Designing a minibinder against small redox-active disulfide protein 2

A protein surface that mixes exposed hydrophobic side chains, charges and open loop backbone poses an awkward chemical problem. A partner must cover the greasy parts while compensating the polar groups for the water they lose. The site considered here, a short helix and nearby loops on small redox-active disulfide protein 2 from the Terrabacteria group, is such a surface.

Target sequence: MNIKVLGSGCKNCTTVEKNVKEALQQLNLQGDVEKVTDFKSIAEYGVMKTPGLVVNDKVVASGKVPTVDEIKSLLAK

Starting binder, a helical protein of 70 residues: SRADRYMRAALREDVVRIAVRKGRARGLSFDEIVQDRFDFLMEQVEDPDERYRRRARRRIRRAVRRAMAQ

Backbone model:
Amino acid sequence: MNIKVLGSGCKNCTTVEKNVKEALQQLNLQGDVEKVTDFKSIAEYGVMKTPGLVVNDKVVASGKVPTVDEIKSLLAK
Amino acid sequence: SRADRYMRAALREDVVRIAVRKGRARGLSFDEIVQDRFDFLMEQVEDPDERYRRRARRRIRRAVRRAMAQ
Repeated sequence: MNIKVLGSGCKNCTTVEKNVKEALQQLNLQGDVEKVTDFKSIAEYGVMKTPGLVVNDKVVASGKVPTVDEIKSLLAK
Repeated sequence: SRADRYMRAALREDVVRIAVRKGRARGLSFDEIVQDRFDFLMEQVEDPDERYRRRARRRIRRAVRRAMAQ
């Protein structure tokens, strides 16, 4: 499972990363979590607002900090 | 500084061109694309002051206008 957090590492972006790691742990899932800070790469995903959350190349959330429970639901789809 | 690097990165011609292309594909207006790019930059910069915000808004507006004219 490939997970990317889009943004320059602001507080909200760091919180999303933390929540993703917690959700993976609670679901007993293995996944690589990568931070994407390059503005060209972020624009190519079509994310209009950060933080952005990408799961297996699909943008599943943007412009908000999903809760651990919200991320668990996003990962289960 | 870091904030200045972020503004320069956000204003790169290739970055703005991609953002305009994506925004137009979604039916966004000029003002909506500008607001989107401004909000994006403000989310990257920690605690931007009013002078930085004014400069960013002005430069983003000019860059988006140029990209949309192409």

Every structure and binding outcome described here was predicted by computation, not measured. In the starting design, the binder's first two helices met target F39 and its helix, while the third lay along the target loop carrying M48, K49 and T50. Each trial mutated the best binder so far, called the parent, and was compared with it.

1. The first mutation was F to M at position 40, in the third helix, where the ring had rested against target F39, I42 and T50. The model judged the variant more likely to bind, and it became the parent. Methionine kept those neighbors and added target M48, perhaps because it fitted the loop better than a broad, rigid ring. Elsewhere, binder D36 gained a salt bridge to target K49, while binder R21 lost one to target E44 and contacts with target S8 were reduced.

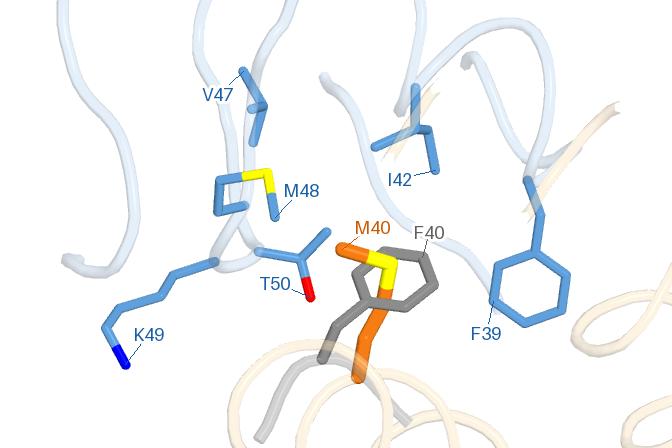
F to M at position 40, with the old side chain gray, the new one orange, and target residues including F39, I42, M48 and T50 blue. Throughout, dashed lines are the polar contacts of just the one model drawn; a bond that most other predictions lack is treated as absent in the text.

2. Binder D36, which touched target M48 and paired with the charge of target K49, was changed from D to Q at position 36. Binding became less likely by the model, so the parent stayed. Glutamine still touched both residues but gave up the salt bridge, apparently with nothing in return.

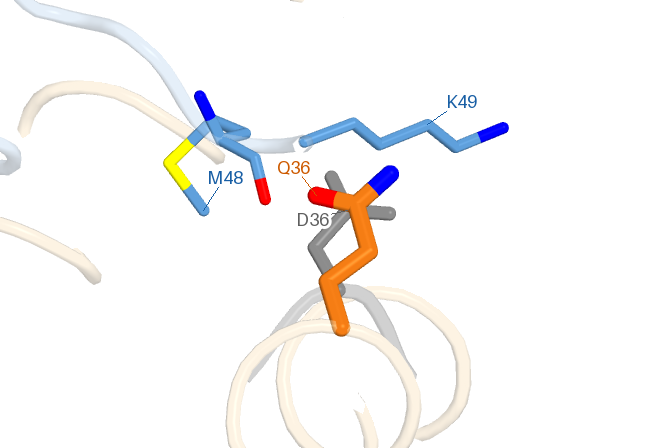
D to Q at position 36, beside target M48 and K49.

3. The same aspartate, with the same contacts, was next mutated from D to S at position 36. This design was predicted to be more likely to bind and was carried forward. Serine also gave up the salt bridge, but it formed a hydrogen bond to the backbone of target M48. A short hydroxyl group that engages the main chain seemed to be worth more here than the charge pair.

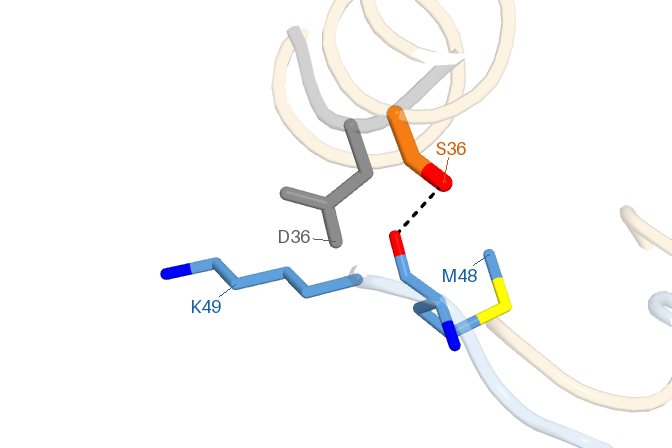
D to S at position 36, beside target M48 and K49.

4. The mutation M to H at position 40 replaced the side chain lying among target F39, I42, M48 and T50. The model found the result far less likely to bind, and methionine was retained. Histidine touched the same residues except M48. Phenylalanine had also missed M48, so the size of the loss may reflect the added cost of burying a polar ring.

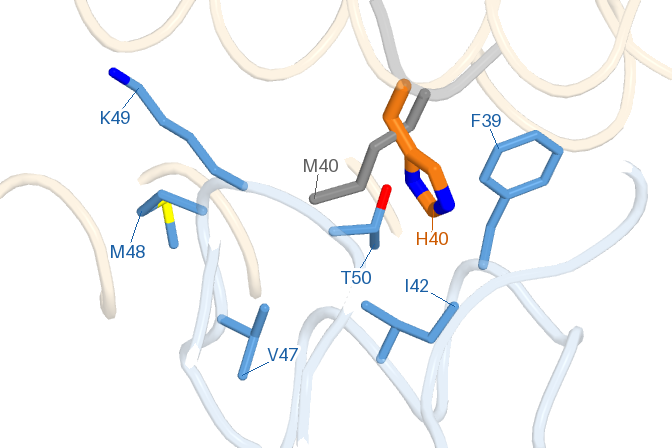
M to H at position 40, among target F39, I42, M48 and T50.

5. This trial combined R to Q at position 26 with M to I at position 40. The arginine had hydrogen-bonded to the backbone of target G46 and leaned on target M48, while the methionine had touched target F39, I42, M48 and T50. The predicted likelihood of binding was about the same, and the parent was kept. Glutamine preserved the backbone bond, and isoleucine reached target F39 and T50. Each may have retained the chemistry that mattered, although opposing effects could also have cancelled.

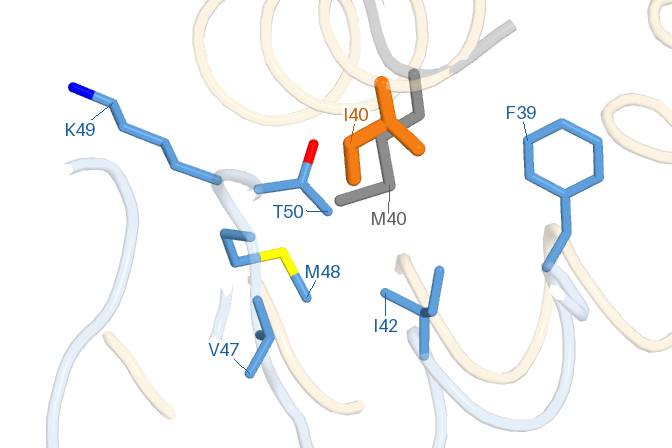
M to I at position 40, among target F39, I42, M48 and T50.

6. In the second helix, I to Q at position 18 came together with R to T at position 26. Binder I18 had lain across target K40, A43 and E44, and binder R26 had reached target G46 and M48. By the model, the pair made binding far less likely, and it was discarded. The binder could no longer be placed reliably on the target, so there were no new contacts to interpret, and neither mutation could be singled out.

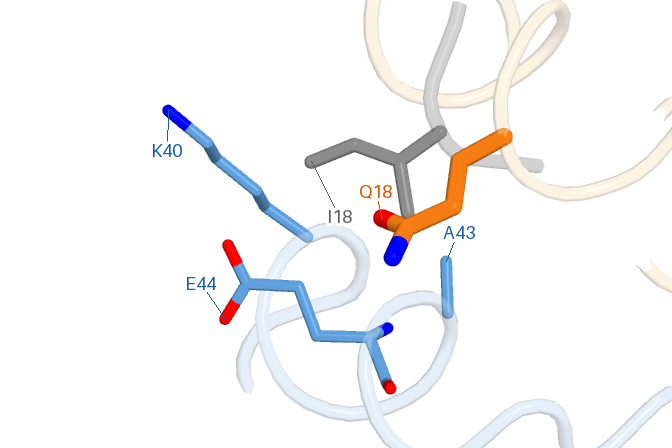
I to Q at position 18, with target K40, A43 and E44.

7. The next mutations were A to Y at position 19 and Q to L at position 44. The alanine had only grazed target A43 and M48, and the glutamine had touched target F39 and hydrogen-bonded to the backbone of target T37. The variant came out far less likely to bind in the model and was dropped. Tyrosine pressed against target A43 and M48, while leucine kept the F39 contact without the hydrogen bond. Binder S36 and M40 both lost hold of target M48, whose backbone bonded to binder R37 instead. Crowding by tyrosine was a plausible cause, but the mutations were not tested separately.

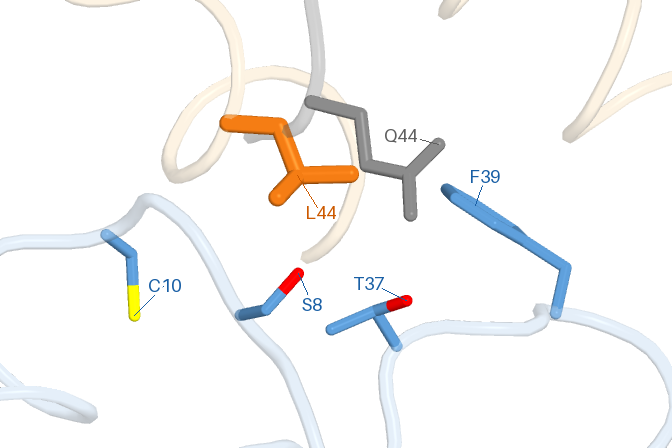
Q to L at position 44, near target S8, C10, T37 and F39.

8. A single mutation, I to T at position 18, altered the side chain spanning target K40, A43 and E44. The model rated it less likely to bind, and isoleucine stayed. Threonine no longer reached target K40, and a restored salt bridge from binder R21 to target E44 did not make up the difference. A larger nonpolar group probably covers this patch better, since even lysine and glutamate have hydrocarbon stems.

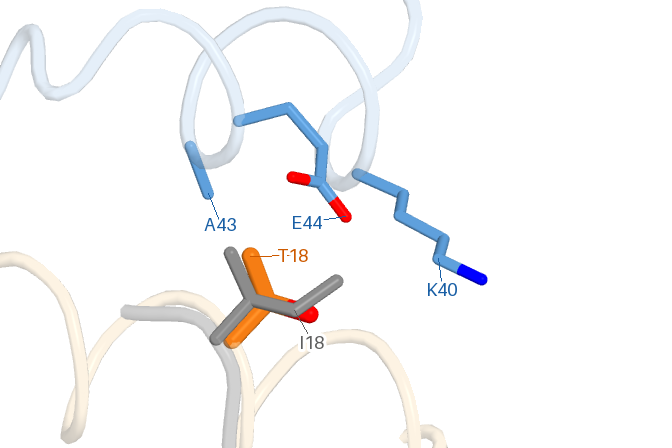
I to T at position 18, with target K40, A43 and E44.

9. With K to T at position 22, the binder exchanged a lysine that touched target E44 and G46 and hydrogen-bonded to the E44 backbone. Binding was predicted to be less likely, leaving the parent in place. Threonine bonded to the backbone of target A43 instead and touched target G46 and M48, while binder R26 lost contact with M48. The shorter side chain may have been unable to reach a useful anchor at target E44.

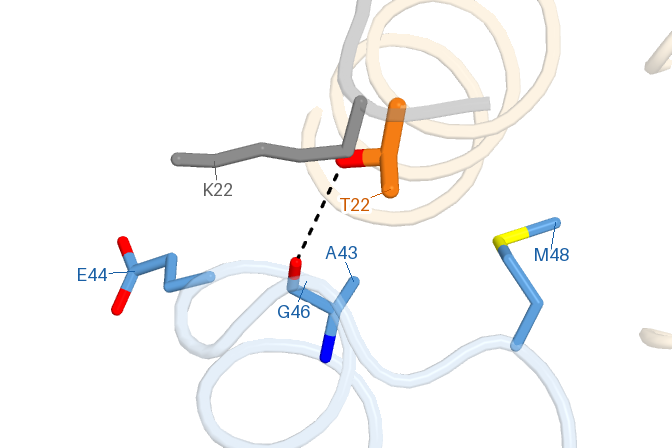
K to T at position 22, near target A43, E44, G46 and M48.

10. This trial paired A to R at position 10 with M to V at position 40. Both old residues had touched target F39, and the methionine had also met target I42, M48 and T50. The model made this variant far less likely to bind, and it was set aside. No dependable bound arrangement emerged. A bulky charge beside target F39, too small a side chain at binder position 40, or both could have been responsible.

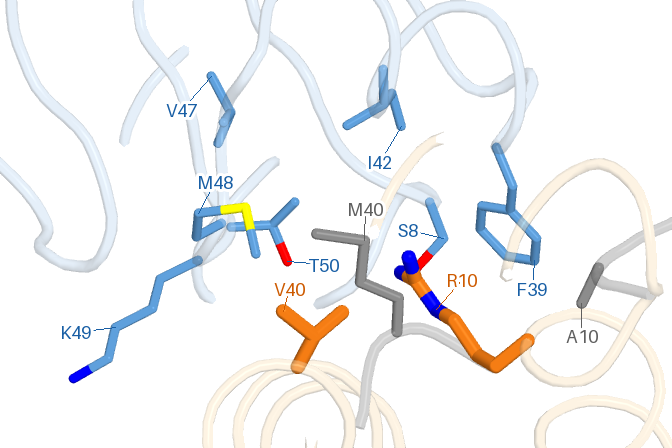
M to V at position 40 and A to R at position 10, with target residues including S8, F39, I42 and M48.

11. The mutation E to S at position 43 replaced a third-helix glutamate that hydrogen-bonded to target T50. Predicted binding became far less likely, so glutamate was kept. Serine only brushed target S8, C10 and T50, and binder R26 slipped off target M48. The position seemed to need a longer reach, though the lost hydrogen bond may not have been the whole cause.

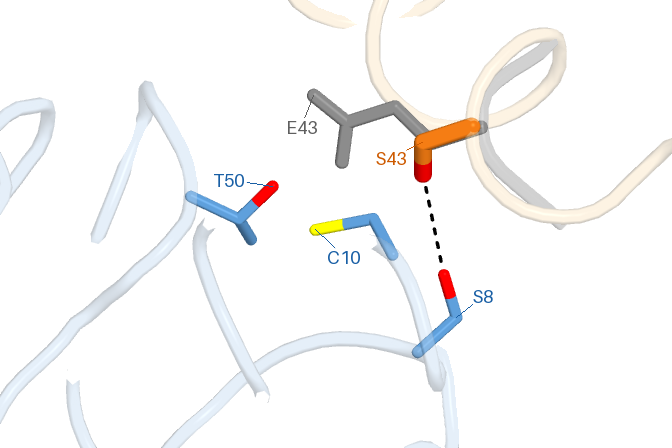
E to S at position 43, near target S8, C10 and T50.

12. Here M to I at position 40 was made alone, at the site bordered by target F39, I42, M48 and T50. The design was about as likely to bind as the parent, by the model, and was not adopted. Isoleucine touched target F39, M48, K49 and T50, suggesting that another aliphatic side chain of similar size could serve. Binder E43 lost its hydrogen bond to target T50, possibly offset by gains such as a salt bridge from binder R21 to target E44.

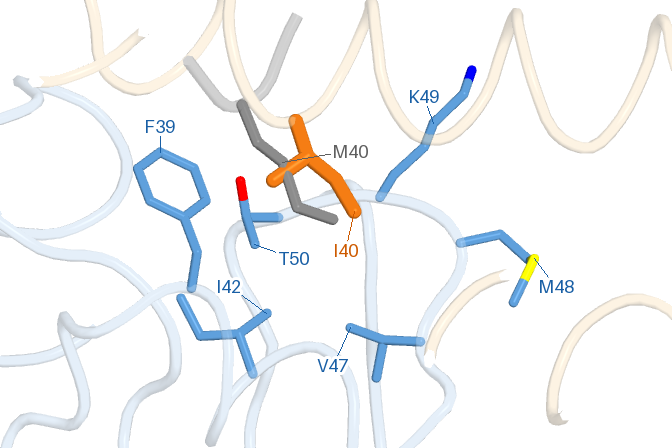
M to I at position 40, among target F39, I42, M48, K49 and T50.

13. In the second helix, V to N at position 15 changed a residue nestled against target F39 and K40. The model judged binding far less likely, and valine remained. Asparagine had the same neighbors, so contacts alone did not explain the result. Its amide probably paid a price for leaving water to sit against an aromatic ring.

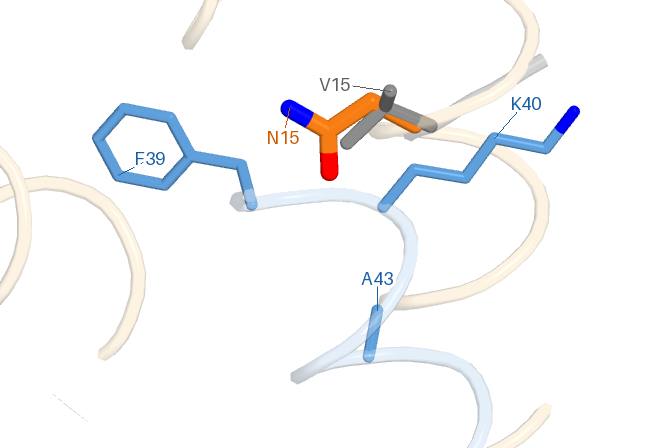
V to N at position 15, with target F39, K40 and A43.

14. The mutations R to Q at position 26 and Q to A at position 44 were made together. The arginine had engaged target M48 and the G46 backbone, and the glutamine target F39 and the T37 backbone. This variant was more likely to bind by the model and became the parent. Binder Q26 kept the bond to target G46, binder A44 made only glancing contact, and the backbone of binder M40 gained a hydrogen bond to target S8. A smaller residue at position 44 may have let the helix settle closer, but alanine was never tried alone, so the gain belonged to the pair.

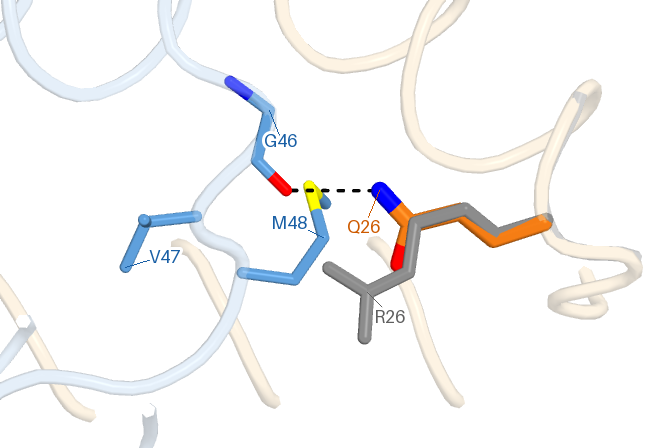
R to Q at position 26, beside target G46, V47 and M48.

15. Next came M to N at position 40 with E to S at position 46. In this parent, the methionine touched target I42, M48, K49 and T50, while the glutamate, in a loop, only skimmed target G9. The prediction was that binding would be less likely, and neither mutation was kept. Asparagine hydrogen-bonded to target T50 and the M48 backbone, but binder S36 lost its own bond there, and binder S46 made no lasting contact. The new polar bonds may not have repaid the lost nonpolar packing, although position 46 could have contributed.

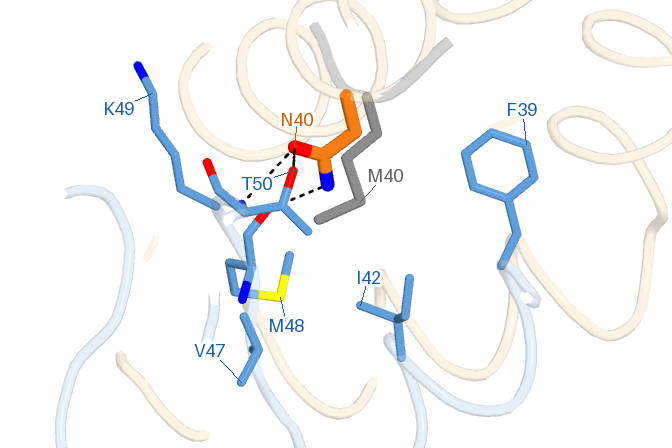
M to N at position 40, among target I42, M48, K49 and T50.

16. The mutation K to H at position 22 replaced the lysine that lay along target E44 and G46 and bonded to the E44 backbone. The modelled likelihood of binding was essentially unchanged, and lysine stayed. Histidine hydrogen-bonded to the backbone of target A43 and E44, while the third helix lost contacts with target S8 and C10. Keeping the E44 bond may explain why histidine was tolerated where threonine was not.

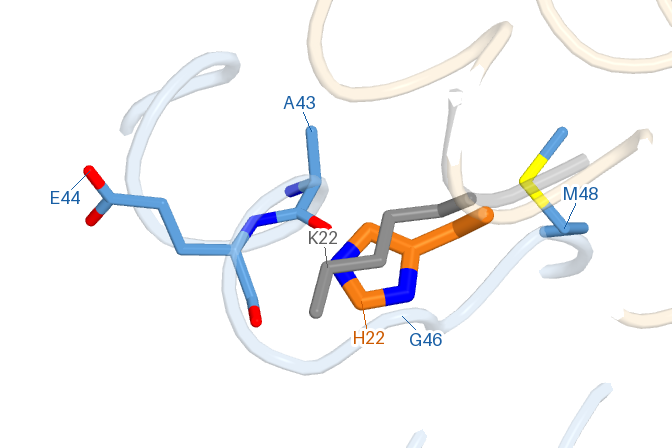
K to H at position 22, near target A43, E44, G46 and M48.

17. With G to W at position 23, an indole ring was placed where glycine had scarcely met target M48. The model found the variant far less likely to bind, and the parent stood. Tryptophan lay against target V47 and M48 and bonded to the V47 backbone. Binder M40 gained contact with target V47 but lost target I42 and the bond to target S8, suggesting that the added bulk disturbed the fit of the third helix.

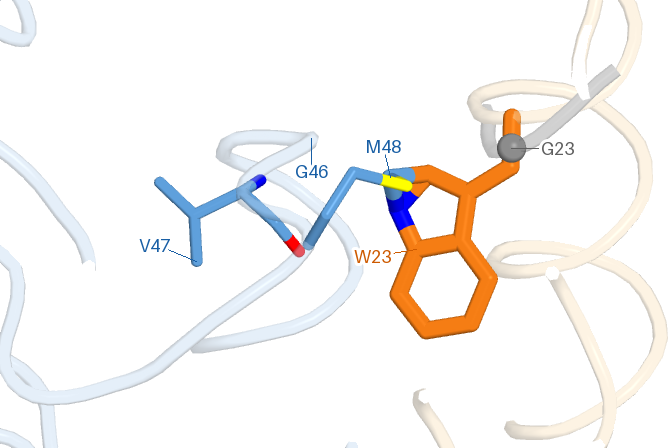
G to W at position 23, beside target G46, V47 and M48.

The best design overall came from trial 14 and was far more likely to bind than the start, by the model. It carried R to Q at position 26, D to S at position 36, F to M at position 40 and Q to A at position 44, and its interface was predicted with confidence.

Final sequence: SRADRYMRAALREDVVRIAVRKGRAQGLSFDEIVQSRFDMLMEAVEDPDERYRRRARRRIRRAVRRAMAQ

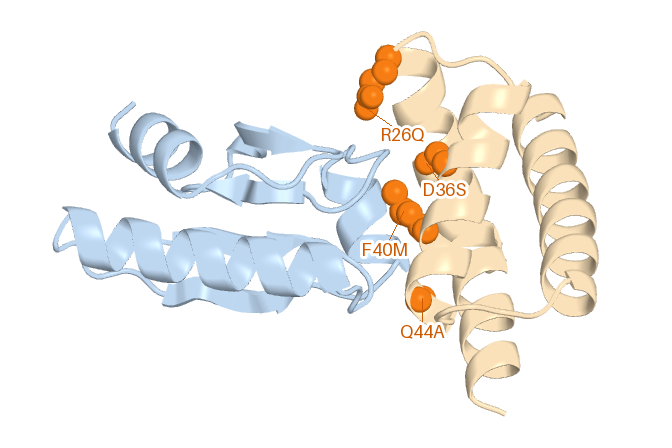
The whole final complex, with the target pale blue, the binder pale orange, and side chains that differ from the start as orange spheres.

Against this target, the predictions favored a nonpolar center on the binder. A9, A10 and V15 covered target F39, I18 lay across the target helix, and methionine or isoleucine at position 40 met the loop around target M48. Around that center they favored polar side chains able to reach the target's backbone: lysine or histidine at position 22 for E44, glutamine or arginine at position 26 for G46, and serine at position 36 for M48. Glutamate was preferred to serine at binder position 43, and alanine at position 44 did well alongside Q26. The predictions argued against polar replacements at binder positions 15, 18 and 40, against shortening the side chains at 22 and 43, and against bulk at 23 and possibly 19, even when that bulk added contacts of its own.